The target is a DUF4304 domain-containing protein from Pseudomonadota.

Target sequence: MNDVKKFLLQEGYLQINRTNNFYKLNHDFYMVVYLQRKSDGSLYFFNVGIHPRFLLNTTNDVIEEVDCALRTRIGTLSTVEAERKEELGKLISDLHQFSVHYSEYKSIFNTNNPCDLAHQHKILHTFSITQVNLCRLYVEYYDFLNNKDIALLFANYGLSIVPKLAVIPKKFFKEYVKLNTMLS

Starting minibinder sequence: VTNHDVAIDPRTHRVYRPDDDSNDAYEVWSPTQTGDVVRYVVERVDAATGRTEIFEAEVEVPR

Co-folded model of the target and the binder:
């Protein structure tokens, strides 16, 4: 594992306490790498999360990969150091490209029309995220920009597509609409 | 014990990715605790197809 930790430190990541979570600030996103050991001990899963910085309340907020708004798995590494040299080389390259691509908000928040969310194929595939959860992030983004009109468009769209069993996201959309129509 | 291999921390309700090569995503809702058992409604997103499945899971809280 020392080879992987050395790479992450060289790339500017810091270890979160004594966990296998490693974080850095990557422009608009807080990035976290989580090396999840497979239960049979054969592999580490190389999990990557990004969290929009506008969702963090303070500059001292430190979150783990499981807490990130957008999460993906970009590969695996053998737990045997001698067997993973090529795998590590590929993951280093992939992580670098990932960080370059997901550095600015526009890489995720690239439309003001809720109907476009169903066609965000790259984002939906990369992060295995539903339109509902992506829509929630868009509400939060336009609210952060103080564009309540566009945020309301996304909140109303979210209500129209949310499954009936998805109580938590439904409540989020309902409360946003309630609070922001009463103020207008 | 569930029919699905999902890892949930019953104290924090955090969902860890599965112990396999998939990029499937899991989201948990409606935690309900009865004694030392927490019940969840779980949504899984199949990474290959984008289809979702909703099921129930139970997790014991360690003492």
């Amino acid at each position: 594992m020392n080879d992987v930790k050395k790479f992450l430190l060289q790339e500017g990541y810091l270890q979160i306490n004594r966990t296998n979570n490693f974080y850095k600030l990557n422009h608009d996103f807080y990035m976290v790498v989580y090396l999840q050991r497979k239960s049979d001990g054969s592999l580490y899963f190389f999990n990557v999360g990004i969290h929009p910085r506008f969702l963090l309340n303070t500059t001292n907020d430190v979150i783990e990969e499981v807490d990130c708004a957008l999460r993906t798995r970009i590969g695996t590494l053998s737990t045997v150091e001698a067997e993973r040299k090529e795998e590590l080389g590929k993951l280093i390259s992939d992580l670098h490209q990932f960080s370059v691509h997901y550095s600015e908000y526009k890489s995720i928040f690239n439309t003001n029309n809720p109907c476009d969310l169903a066609h965000q194929h790259k984002i939906l595939h990369t992060f295995s995220i539903t339109q509902v959860n992506l829509c929630r992030l868009y509400v939060e983004y336009y609210d952060f920009l103080n564009n309540k009109d566009i945020a309301l468009l996304f909140a109303n769209y979210g209500l129209s597509i949310v499954p009936k069993l998805a109580v938590i996201p439904k409540k989020f959309f309902k409360e946003y609409v309630k609070l922001n129509t009463m103020l207008s | 014990v569930t029919n699905h291999d999902v890892a949930i921390d019953p104290r924090t309700h955090r969902v860890y990715r599965p112990d396999d090569d998939s990029n499937d995503a899991y989201e948990v809702w409606s935690p309900t605790q009865t004694g030392d058992v927490v019940r969840y409604v779980v949504e899984r997103v199949d990474a290959a197809t984008g289809r979702t499945e909703i099921f129930e899971a139970e997790v014991e809280v360690p003492r």

All structures and binding effects described here are model predictions, and experiments might show otherwise.

## Variant 1: N23D, A25T, P31A

In the starting binder, loop residue N23 hydrogen-bonds with target T72, R73 and S128. On the first strand, A25 rests against target S128, while P31 has no stable contact. Together, the mutations are predicted to be strongly advantageous, and this variant becomes the reference.

D23 trades the hydrogen bonds for a salt bridge with target R73, T25 adds a hydrogen bond to the S128 backbone, and A31 grazes target I168. Pairing a carboxylate with the arginine plausibly helps, although no single mutation can be credited.

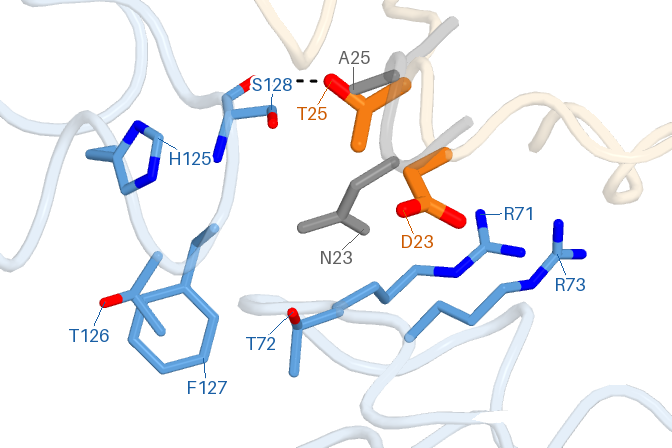
N23D and A25T near target R71, T72, R73 and S128, with old side chains in gray, new ones in orange and target residues in blue. Only one of the repeated predictions is pictured each time, with dashes for its possible hydrogen bonds; the discussion ignores those that don't recur across predictions.

## Variant 2: D9T

Binder D9 lies in a loop and makes no lasting contact with the target. Threonine here is predicted to be tolerated, and the reference stays as it is.

T9 only brushes target V66 and D67, so the position is probably peripheral. Binder R17 and D21 lose salt bridges elsewhere, without evident cost.

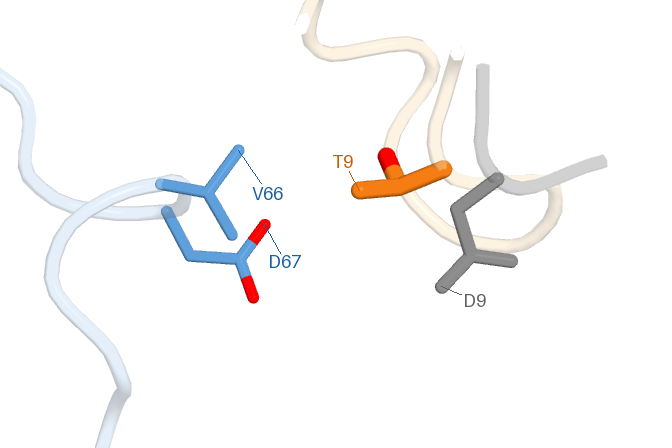
D9T with target V66 and D67.

## Variant 3: R14Y, V15F, V45L

Binder loop residue R14 lies against target V66 and hydrogen-bonds to the backbone of V66 and C68. The backbone of its neighbor V15 bonds to target R71, and V45, on the second strand, contacts target S128. The combination is predicted to be severely damaging and is discarded.

The variant has no reliable modelled pose. All three side chains grow, so crowding is possible, but no new contacts are available to confirm it.

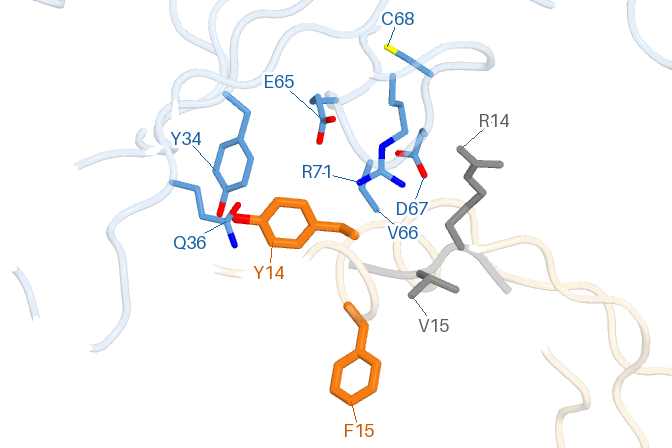
R14Y and V15F laid onto the reference pose, with target residues including V66, D67, C68 and R71.

## Variant 4: E43V

E43, on the binder's second strand, sits at the margin of target T130 and N133. The change is predicted to be advantageous and is carried forward.

V43 itself hardly reaches T130, but binder E27 now packs against that threonine and hydrogen-bonds to its side chain and backbone. Valine favors strands, and removing a nearby negative charge may also let E27 settle there.

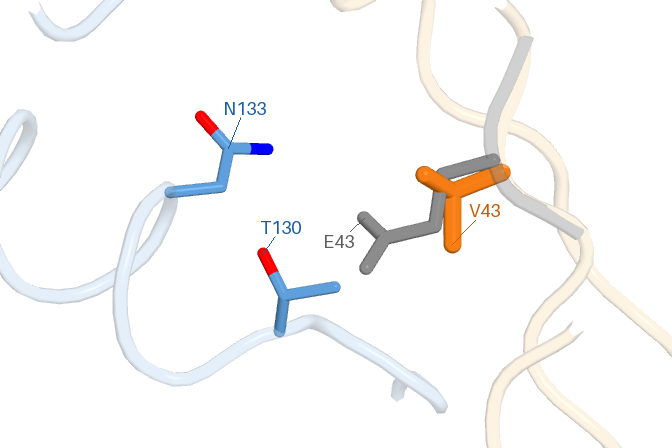
E43V with target T130 and N133.

## Variant 5: T25V, W29L

Both positions are on the binder's first strand. T25 hydrogen-bonds to the target S128 backbone, while W29 covers target P163, L165 and A166 and makes backbone bonds with V167 and I168. The model predicts this pair to be highly damaging, so the reference is retained.

V25 still touches S128 but cannot form the hydrogen bond. L29 keeps the backbone bonds, yet packs only against A166. Reduced coverage of this nonpolar patch is a likely cause, though the two mutations are not separated.

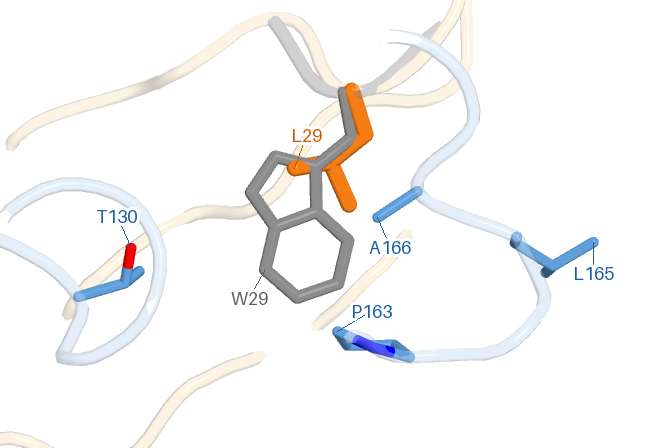
W29L with target T130, P163, L165 and A166.

## Variant 6: D20E, S30I, A31E

Binder loop residue D20 bonds through its backbone to target R73. On the first strand, S30 lies against target V167 and A31 just reaches I168. This set is predicted to be strongly damaging and is not kept.

E20 preserves the backbone bond, I30 extends to target L165, and E31 remains marginal, while binder D21 loses its salt bridge to target K38. These contacts do not readily explain so large an effect.

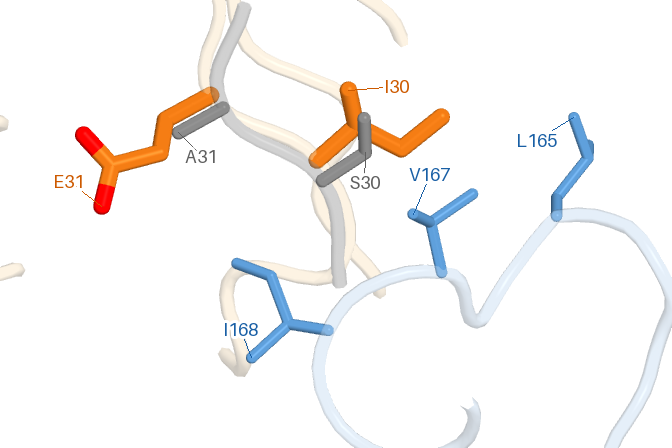
S30I and A31E with target L165, V167 and I168.

## Variant 7: Y16I, E27V

In the binder loop, Y16 packs against target V66. On the first strand, E27 hydrogen-bonds to target T130 and contacts N133. Replacing both is predicted to be very damaging, and the reference stands.

No dependable pose emerges. Valine cannot reproduce the glutamate's side-chain hydrogen bonds, and isoleucine lacks the tyrosine's broad ring, so either loss could be responsible.

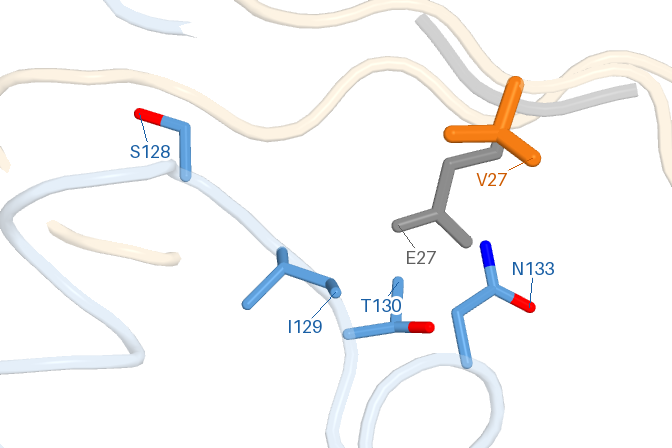
E27V with target S128, I129, T130 and N133.

## Variant 8: D20A

Binder D20 engages target R73 through its backbone. Shortening it to alanine is predicted to be tolerated, which leaves the reference unchanged.

A20 makes the same bond, suggesting that the carboxylate contributes little here.

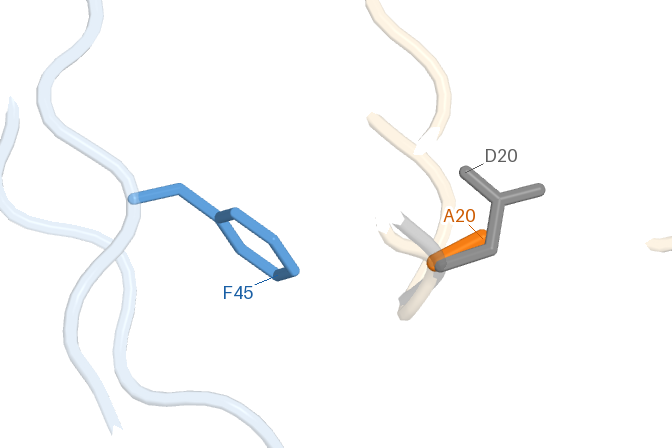
D20A with target F45.

## Variant 9: D20E

The same binder aspartate, with its backbone bond to target R73, is now lengthened to glutamate without accompanying mutations. This is predicted to be tolerated, and D20 remains in the reference.

The backbone bond persists, while binder D21 exchanges its salt bridge to target K38 for packing against F45. The damage in variant 6 therefore probably involves S30I, A31E or both.

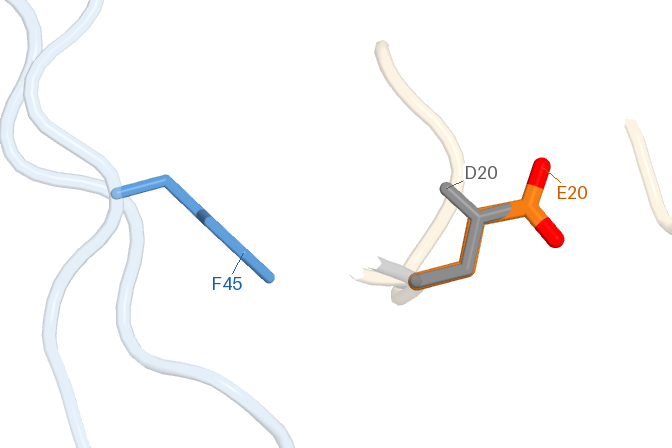
D20E with target F45.

## Variant 10: R14L, T52Y

Binder R14 now packs against target V66 and D67 and forms a salt bridge with the latter. T52, on the third strand, only skims target T130. The two mutations are predicted to be tolerated but are not adopted.

L14 retains the packing without the salt bridge, and Y52 lightly touches target P163. A positive charge thus appears dispensable at position 14.

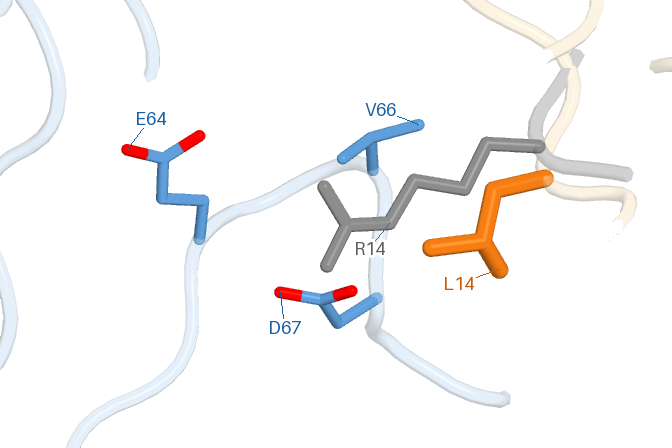
R14L with target E64, V66 and D67.

## Variant 11: R17E

Binder loop residue R17 forms a salt bridge with target E65, hydrogen-bonds with Q36 and T72, and packs against N47 and R73. It also lies close to the positive charges of target R71 and R73. Reversing its charge is predicted to be tolerated, and the reference keeps arginine.

E17 has no persistent contact, and binder V15, Y16 and D19 each lose an interaction. Binder D20 and D21 gain contacts with target Q36, K38 and S39. These gains, with relief of the charge repulsion, may offset the losses.

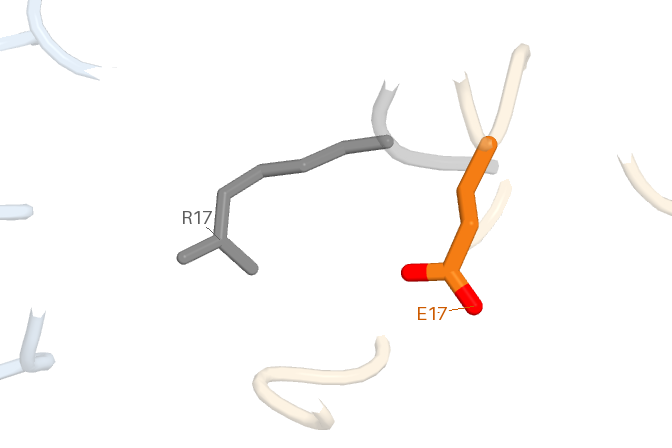
R17E with the earlier binder laid onto the new pose and no target residue close enough to draw.

## Variant 12: N3T

N3, in the binder's N-terminal loop, has no regular contact with the target. Threonine is predicted to be advantageous, making this variant the reference.

T3 also stays clear of the target, although binder R17 gains a hydrogen bond to target N47 and packing against E65. Any effect is presumably indirect, as local contacts do not account for it.

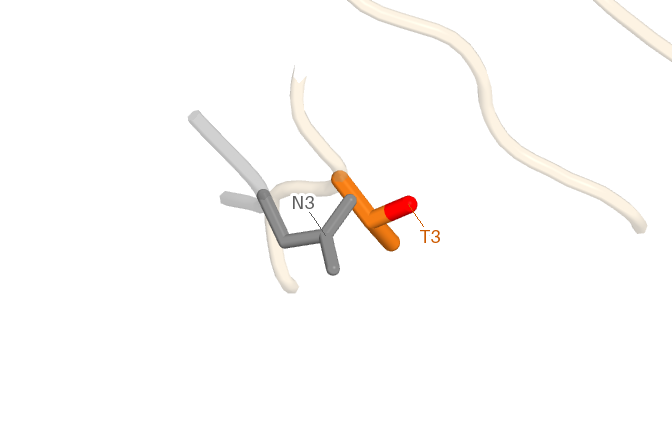
N3T, with no target residue close enough to draw.

## Variant 13: R14H, T25L

Binder R14 contacts target V66 and pairs with the charge of D67, while T25 hydrogen-bonds to the target S128 backbone. The double mutation is predicted to be advantageous, and both changes are carried forward.

H14 keeps the packing and replaces the salt bridge with a hydrogen bond to D67. L25 gives up its hydrogen bond but spans target S128 and R71. The wider packing may outweigh that loss, though neither mutation is tested alone. The result also points toward W29L as the main problem in variant 5.

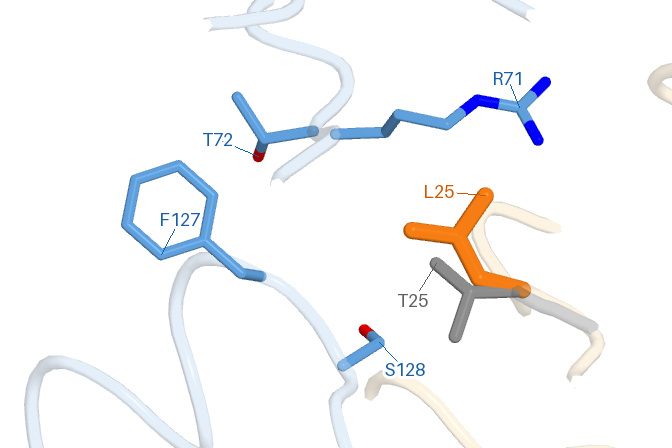
T25L with target R71, T72, F127 and S128.

## Variant 14: H14D, D20G, D23S

In the binder loop, H14 hydrogen-bonds to target D67, D20 now has only slight contact with target F45 and R73, and D23 forms a salt bridge with R73. These mutations are predicted to be severely damaging and are dropped.

D14 places a negative charge beside D67, and S23 touches R73 without the salt bridge. G20 remains marginal but could loosen the loop. The poorer charge matching is a plausible cause, although the individual effects are unresolved.

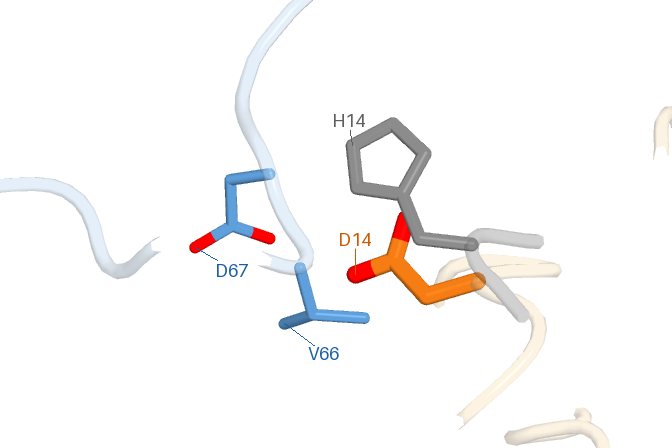
H14D with target V66 and D67.

## Variant 15: D19I, D20E, D21N

Of these consecutive binder loop aspartates, D19 hydrogen-bonds to the side chain and backbone of target S39, D20 grazes target F45 and R73, and D21 forms a salt bridge with target K38. The triple change is predicted to be strongly damaging, so the reference is unaltered.

I19 loses stable contact, N21 only brushes F45, and E20 picks up a hydrogen bond to S39. Since variant 9 tolerates both E20 and loss of the K38 bridge, D19I is the leading suspect, though it is not isolated.

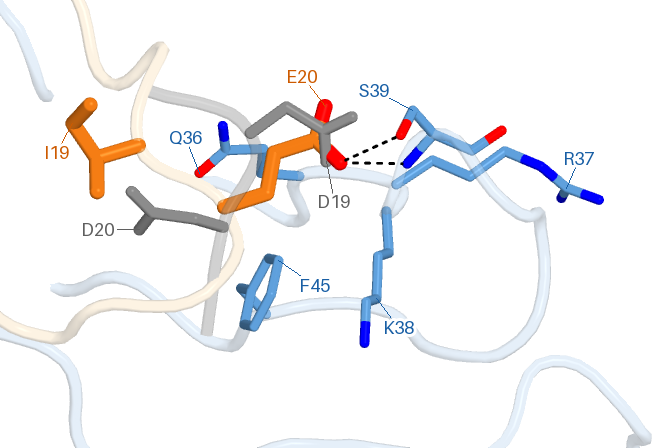
D19I and D20E with target Q36, R37, K38, S39 and F45.

## Final design and target preferences

The best design is variant 13, which carries N3T, R14H, N23D, A25L, P31A and E43V. It is predicted to bind far better than the starting binder, with a confidently modelled interface.

Final sequence: VTTHDVAIDPRTHHVYRPDDDSDDLYEVWSATQTGDVVRYVVVRVDAATGRTEIFEAEVEVPR

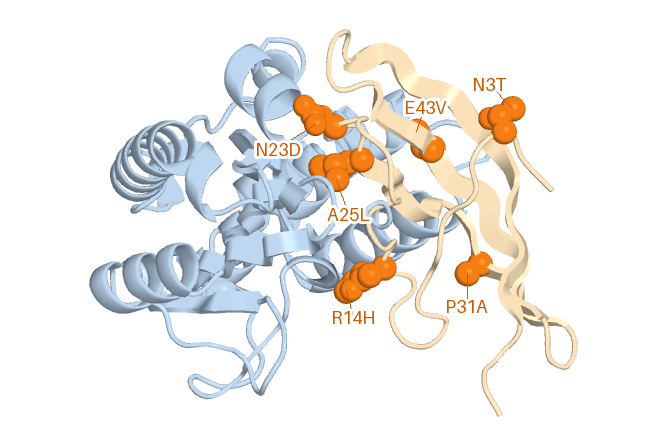
The final complex, with the target in pale blue, the binder in pale orange and side chains that differ from the start as orange spheres.

The predictions favor an interface carried by the binder's loop at positions 14–23 and its first strand. In the loop, they favor histidine at 14 beside target V66 and D67, a hydrogen-bonding aspartate at 19 for S39, and an acid at 23 for R73. V15 supplies a backbone bond to target R71, and Y16 packs against V66. Position 20 accepts alanine or glutamate, and R17 is replaceable despite its extensive contacts.

Along the strand, the favored residues are leucine at 25 against target R71 and S128, glutamate at 27 for T130, and tryptophan at 29 over P163, L165 and A166. Valine at 43 and threonine at 3 are each preferred despite little or no direct contact.

Changes to avoid, as far as combined mutations can show, are an acid at 14, loss of the polar side chains at 19 or 27, loss of the charge at 23, a smaller residue at 29, and joint enlargement of 30 and 31 or of 14, 15 and 45.